# Reviewing a minibinder for a SnoaL-like protein

The target is a SnoaL-like domain-containing protein from Eubacteriales, possibly a single domain of it: MWIGKNVKPESFAKAFFDAVAAQDAAALIGFFTPDASVRWHCTNECFTAAQYVLANCEYPGDWASEVEHVHSLEEQDLIITVARVWLRQEGRSFHVTSFFHMEGAQITSLDEYWGDDGDAPKWRQDMNIGAPIK

The starting design is a 69-residue minibinder: MSEKSKKFIKKMDRAAVRLMAEVQEAITNLDDASEEQKKELREINDLNFKGYLKAKAKLVEEIEKMEGQ

Predicted starting complex, target first:
């Protein structure tokens, strides 16, 4: 429930990605204005908010999320996040960078860039470059 | 609320969002409708989903009474 004009970006990001990981369709749809759109640029897909919620919530599994970075450009009504989203019992893991265009506490458009977490390709491993981040 | 009831509610929410999404797609594909006509239809679709949320809130309340005594 949003009662102020300005949303705290960190709280917004946590609430949003908690709903993503919980696959809570009702909570997720409530973040969006009725005419909002969501774009997944790496797959060239544009969704309405409802279609985005289905795409997220129909993917099977017990998911978790962690918001790693949150940046806010208040004058542009923009929140930018990086989150990790992963299966608790499986090896599937993703990083997503998200640009939330806001109207008050609601999203009017969302641009996302999803990347699978995984090993570097073999040709680069064979070069012995790039130390592990973790 | 029990895990069985939570799963039932999640299924209901997904079905309601699916209906909303399918109606949105149908409205978009009305080639003979003006943009103003499509906007009005989308507003009706949104009201229908809000009606679902109100009905669901009453259903959840009743389930909690049955289980939470």
């Amino acid at each position: 429930m949003w009662i102020g004009k300005n949303v705290k970006p960190e709280s917004f990001a946590k609430a949003f990605f908690d709903a993503v990981a919980a696959q809570d369709a009702a909570a997720l749809i409530g973040f969006f204005t009725p005419d909002a759109s969501v774009r997944w640029h790496c797959t060239n897909e544009c969704f309405t908010a409802a279609q985005y919620v289905l795409a997220n919530c129909e993917y099977p599994g017990d998911w978790a999320s962690e918001v790693e970075h949150v940046h806010s450009l208040e004058e542009q009504d923009l929140i930018i996040t990086v989150a990790r989203v992963w299966l608790r019992q499986e090896g599937r893991s993703f990083h997503v960078t998200s640009f939330f265009h806001m109207e008050g506490a609601q999203i009017t458009s969302l641009d996302e860039y999803w990347g699978d977490d995984g090993d570097a390709p073999k040709w680069r491993q064979d070069m012995n470059i790039g130390a592990p981040i973790k | 609320m029990s895990e069985k009831s939570k799963k039932f509610i999640k299924k209901m929410d997904r079905a309601a969002v699916r209906l909303m999404a399918e109606v949105q797609e149908a409205i978009t594909n009305l080639d003979d409708a003006s943009e103003e006509q499509k906007k009005e239809l989308r507003e009706i679709n949104d009201l229908n989903f809000k009606g679902y949320l109100k009905a669901k809130a009453k259903l959840v309340e009743e389930i909690e009474k049955m289980e939470g005594q």

The site is largely helical, covering target residues A25, A26 and I29 and a second stretch of A49, A50, Q51, V53, L54, C57 and E58. Target T48 lies on a strand, and Q23, P34 and D35 lie in loops. The binder meets this surface mainly with helix 1, with some help from helix 2.

All structures here are modeled, and every effect on binding is a prediction drawn from them, not a measurement. Each candidate is compared with the parent, the best design up to that point.

## Helix 1 along target A26, L54 and E58

The first candidate carries R14K. Binder R14 rests against target C57 and hydrogen-bonds to its backbone. The score is essentially unchanged, and the starting design remains the parent. K14 only grazes target A25, L54, C57 and E58. Since the hydrogen bond goes at no apparent cost, it probably contributes little.

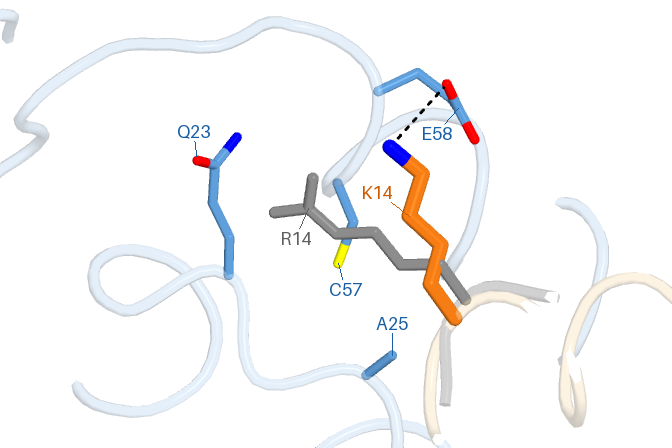
R14K is shown near target Q23, A25, C57 and E58, with the old side chain in gray, the new one in orange and target residues in blue. Here and below, any dashes link polar atoms that lie close in one sampled model; the discussion ignores those that don't recur across predictions.

D13F replaces a binder aspartate that touches target A26 and sits close to the like charge of target D24. The predicted effect is negative, and the mutation is dropped. The model cannot place this candidate reliably, so there are no new contacts to interpret. Removing a charge repulsion is not enough here, perhaps because the position favors a polar side chain.

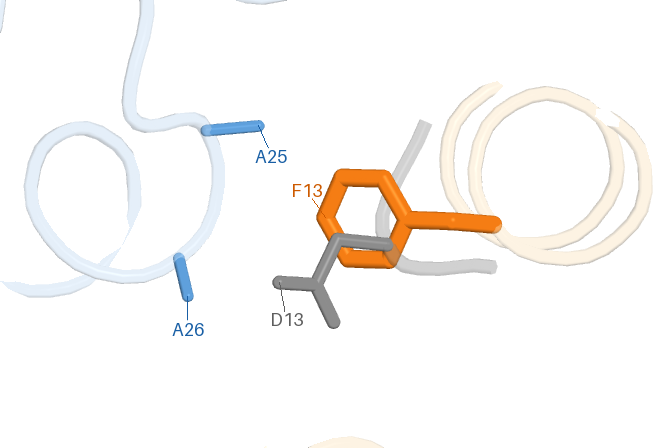
D13F is shown beside target A25 and A26.

V17T alters a binder valine that sits against target A50, V53 and L54. This candidate is inferior by the score and is set aside. It also lacks a trustworthy binding pose. Threonine is about the size of valine but trades a methyl for a hydroxyl, which would likely be poorly satisfied among these nonpolar side chains.

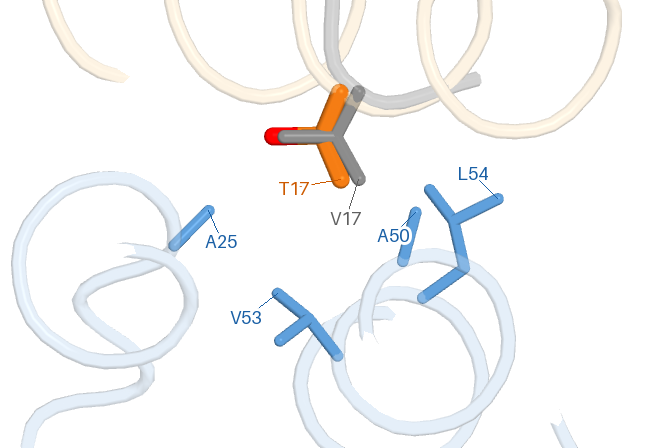
V17T is shown with target A25, A50, V53 and L54.

R14M again replaces the binder arginine that leans on target C57 and bonds to its backbone. Predicted binding is much stronger, and this candidate becomes the parent. M14 lies against target L54, C57 and E58. Elsewhere, binder V17 now reaches target I29 and binder E43 meets target P34. Lysine is also long and flexible but brought no gain, which suggests that this patch prefers a side chain that combines reach with an uncharged end.

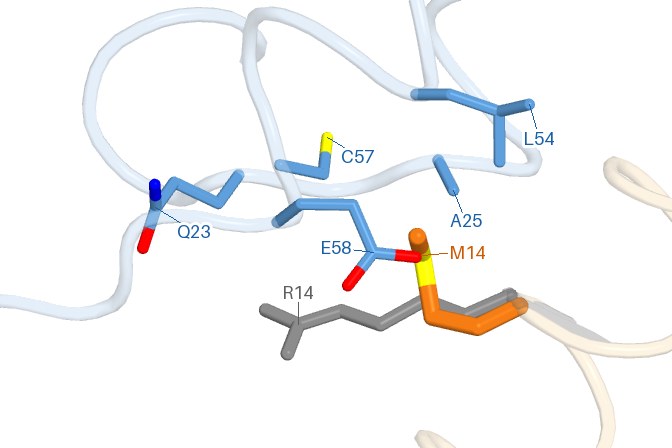
R14M is shown with target Q23, A25, L54, C57 and E58.

One turn along the helix, R18K changes the binder arginine that forms a salt bridge with target E58. The predicted effect is neutral, so R18 stays. K18 keeps the salt bridge and rests on target L54, while binder E43 loses touch with target P34. Either long, positive side chain seems able to serve here.

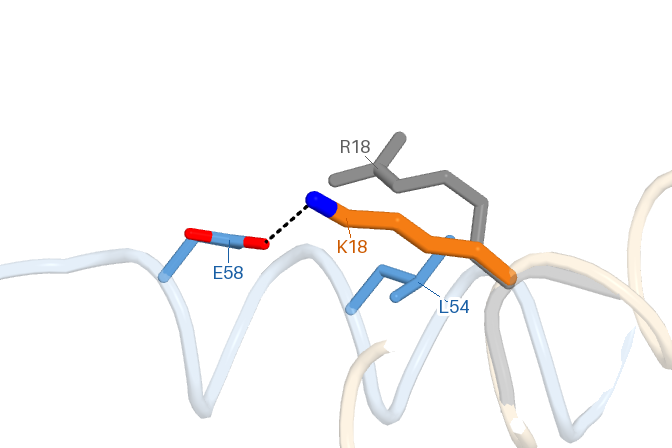
R18K is shown with target L54 and E58.

## Helix 1 near target T48, A50 and I29

E25A shortens a binder glutamate that only brushes target Q51. The candidate scores about level with the parent and is not carried forward. The alanine makes similarly faint contact, and binder R18 settles against target L54. In this parent, the glutamate appears to add little to the interface.

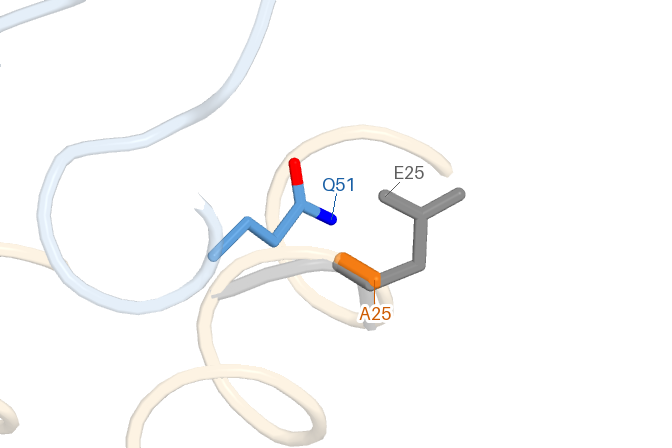
E25A is shown next to target Q51.

T28I changes a binder threonine with no consistent contact on the target. The result is superior by the score and becomes the parent, now carrying R14M and T28I. I28 itself just grazes target T48, but other binder residues gain contacts: R18 with target L54, A21 with target Q51, and Q24 through a hydrogen bond to the target A50 backbone. The benefit may be indirect, with isoleucine helping this part of the helix settle against the target.

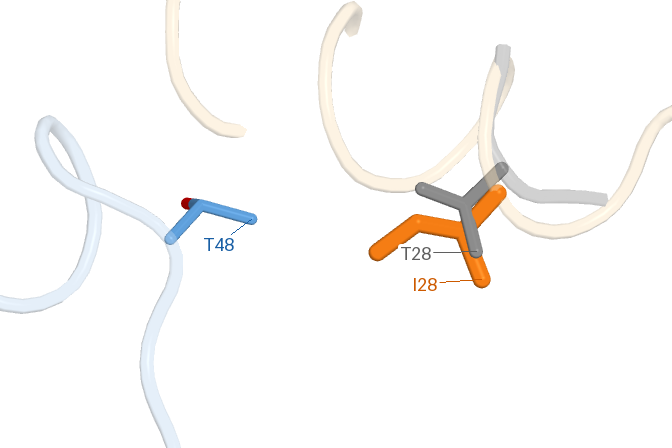
T28I is shown next to target T48.

In M20K, the residue replaced is a binder methionine lying across target I29 and A50. Predicted binding is far weaker, and the parent keeps M20. No dependable pose emerges for the candidate. A plausible cause is that lysine brings a charge into a nonpolar contact, where it would give up water without finding a partner.

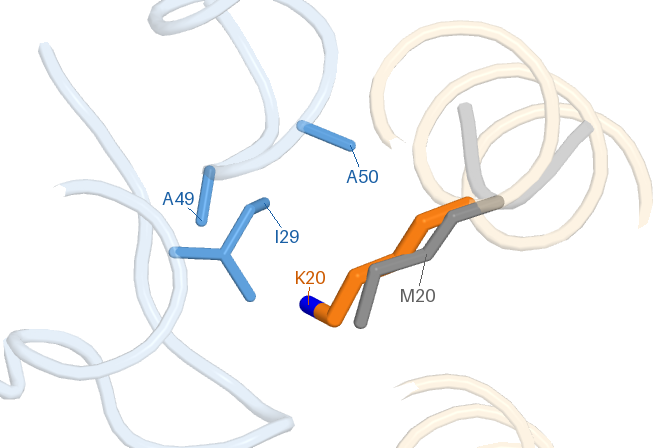
M20K is shown with target I29, A49 and A50, with the variant laid onto the parent's pose.

Q24H replaces a binder glutamine that rests on target T48 and hydrogen-bonds both to it and to the target A50 backbone. The predicted effect is strongly negative, and the mutation is discarded. H24 still touches target T48 but makes neither hydrogen bond. Binder A21 also loses target Q51, and binder R42 loses target P34. Histidine is polar, but its rigid ring probably cannot put donors and acceptors where the glutamine amide does.

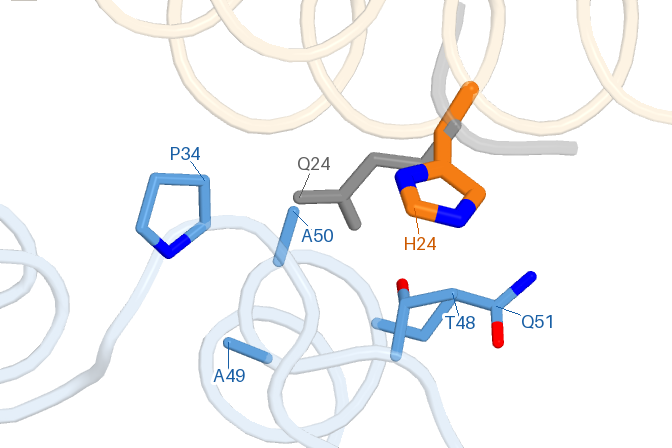
Q24H is shown with target P34, T48, A49, A50 and Q51.

## Helix 1 facing target A25, C57 and Q51

D13V removes the binder aspartate whose notable feature in this parent is its nearness to the negative charge of target D24. By the score the candidate is far inferior, so D13 stays. V13 makes only glancing contact with target A25 and A26. Binder L53 picks up target A26, but binder M14 loses target L54 and binder V17 loses target I29. With both a large and a small hydrophobic replacement faring poorly, aspartate may help keep the helix seated, although its own contacts do not explain how.

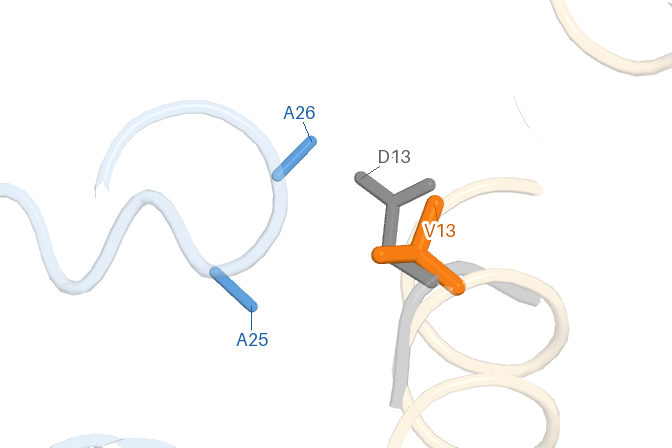
D13V is shown beside target A25 and A26.

M14V shortens the binder methionine that spans target L54, C57 and E58. The candidate has much weaker predicted binding and is not kept. V14 scarcely reaches those residues or target A25. Farther away, binder Q24 loses its bond to the target A50 backbone and binder R42 leaves target P34. Nonpolar character alone seems insufficient, since a short, branched side chain cannot cover the same surface.

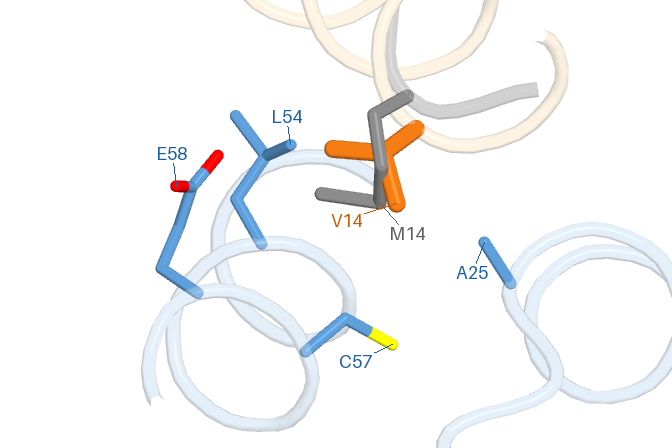
M14V is shown with target A25, L54, C57 and E58.

## The middle of helix 1 and target T48 to L54

Q24L puts leucine in place of the binder glutamine that touches target T48 and hydrogen-bonds to it and to the target A50 backbone. This candidate is markedly inferior by the score, leaving the parent in place. As with histidine, contact with target T48 survives without the hydrogen bonds, and binder A21 and R42 lose target Q51 and P34, respectively. Together, these mutations suggest that the position needs glutamine's particular shape and polar groups, beyond simply filling the space.

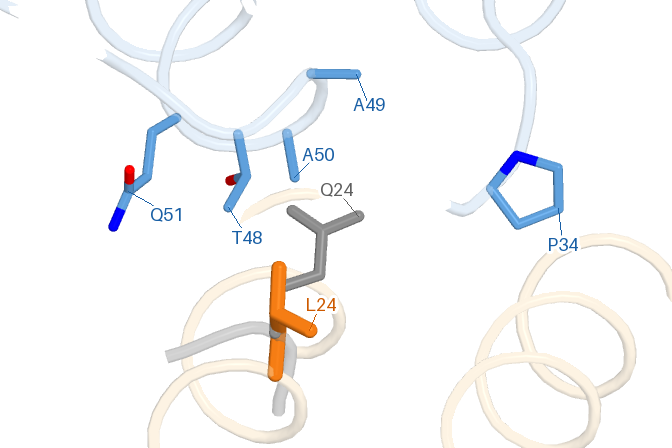
Q24L is shown with target P34, T48, A49, A50 and Q51.

A21T enlarges a binder alanine nestled against target A50 and Q51. The predicted effect is large and negative, and alanine is retained. T21 keeps those contacts and adds target L54, while binder K10 gains a hydrogen bond to the target A22 backbone. However, binder V17 loses target I29, and the hydrogen bonds from binder Q24 to the target A50 backbone and from binder E25 to target Q51 disappear. The extra bulk likely shifts the helix, so a residue can touch more of the target while the overall fit suffers.

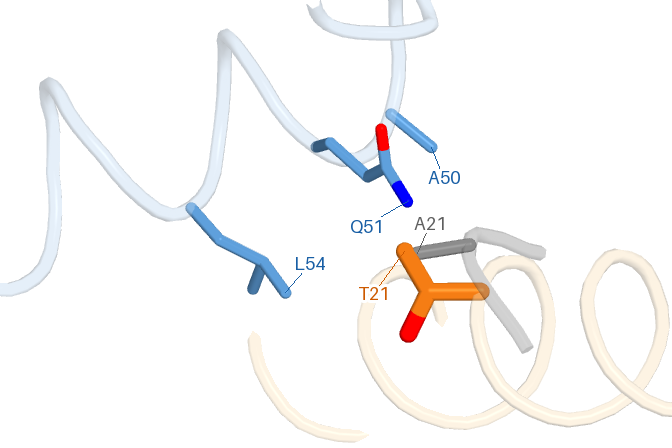
A21T is shown with target A50, Q51 and L54.

## Helix 2 at the target P34–D35 loop

R42F replaces a binder arginine that lies against target P34 and D35 and forms a salt bridge with D35. Predicted binding is stronger, and the mutation joins R14M and T28I in a new parent. F42 contacts the same loop residues without the salt bridge. An aromatic ring can sit well against proline, though the gain could equally come from removing a long, charged side chain.

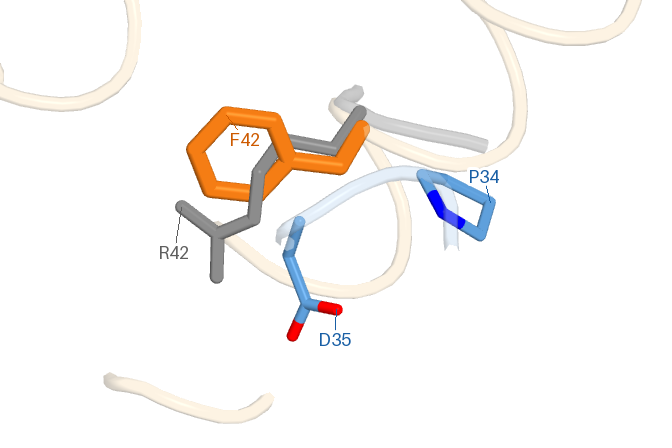
R42F is shown with target P34 and D35.

F42S exchanges that binder phenylalanine, resting on target P34 and D35, for a small polar residue. Predicted binding is about the same, and the parent keeps F42. S42 still contacts both loop residues, so the ring looks dispensable and the earlier gain more likely reflects the removal of arginine. Binder Q24 also loses its hydrogen bonds to target T48 and the A50 backbone. The contacts do not explain why that costs so little here, and it cautions against crediting those bonds alone for glutamine's value.

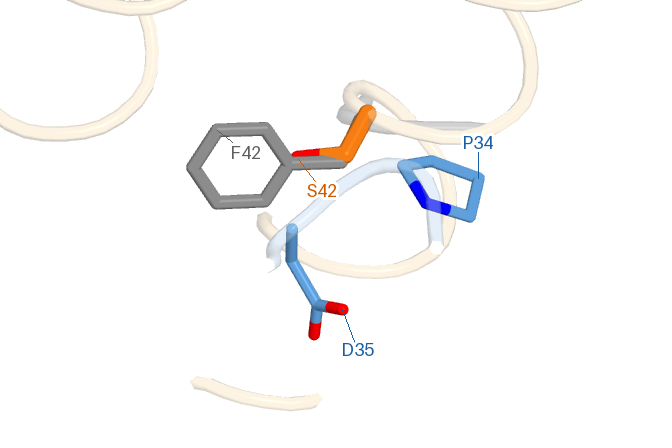
F42S is shown with target P34 and D35.

## Helix 1 beside target C57 and E58

M14E introduces a negative charge where the binder methionine covers target L54, C57 and E58. The predicted effect is sharply negative, and M14 is retained. E14 makes only faint contact with target L54 and C57. Nearby, binder V17 trades target I29 for A25, binder K10 hydrogen-bonds to the target Q23 backbone, and binder D13 comes close to the like-charged target D24. Glutamate is probably a poor match both for the nonpolar patch and for the charge of target E58.

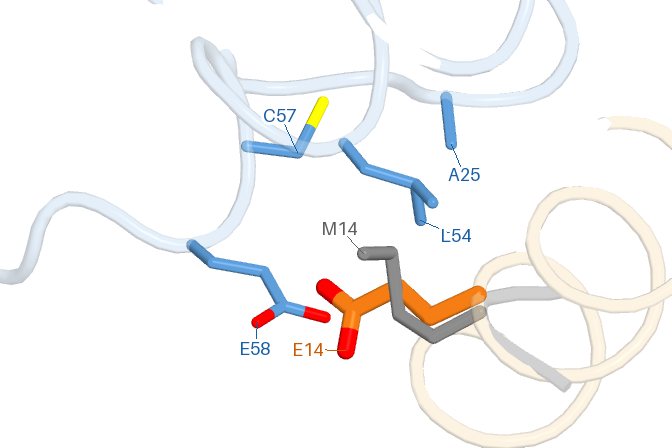
M14E is shown with target A25, L54, C57 and E58.

## What the target wants from a binder

The best design overall carries R14M, T28I and R42F: MSEKSKKFIKKMDMAAVRLMAEVQEAIINLDDASEEQKKELFEINDLNFKGYLKAKAKLVEEIEKMEGQ

It is far superior to the starting design by the score, and its interface is modeled with confidence.

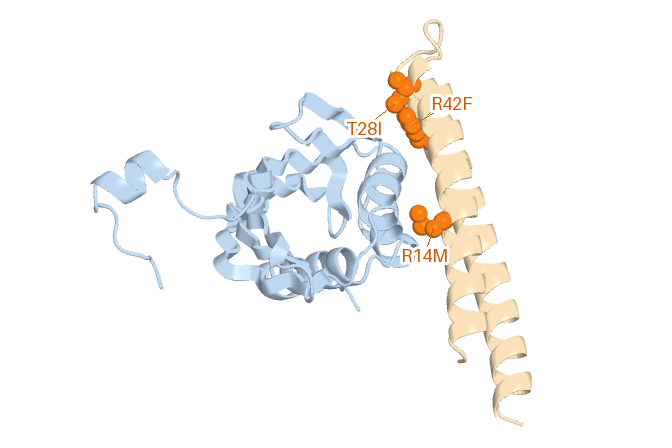
The final complex is shown with the target in pale blue, the binder in pale orange and the side chains that differ from the start as orange spheres.

The predictions favor a nonpolar strip along binder helix 1. Position 14 does best with long, uncharged methionine over target L54, C57 and E58. Binder V17 covers target I29, A50, V53 and L54, and binder M20 covers target I29 and A50. Binder position 21 favors a small alanine against target A50 and Q51.

Around this strip, the predictions favor binder Q24 at target T48 and the A50 backbone, and arginine or lysine at binder position 18 opposite target E58. Isoleucine is preferred to threonine at binder position 28 despite little direct contact. Binder E25 hydrogen-bonds to target Q51 in the final design, although alanine did as well in an earlier parent.

On binder helix 2, phenylalanine and serine serve about equally at position 42, beside the target loop. Binder K39 pairs with target D35, D46 touches target P34 and F49 touches target I29, but none of these positions was varied.

The binder changes that the predictions disfavor are a charged or short side chain at 14, a polar or charged one at 17 or 20, added bulk at 21, histidine or leucine at 24, and a hydrophobic replacement for D13.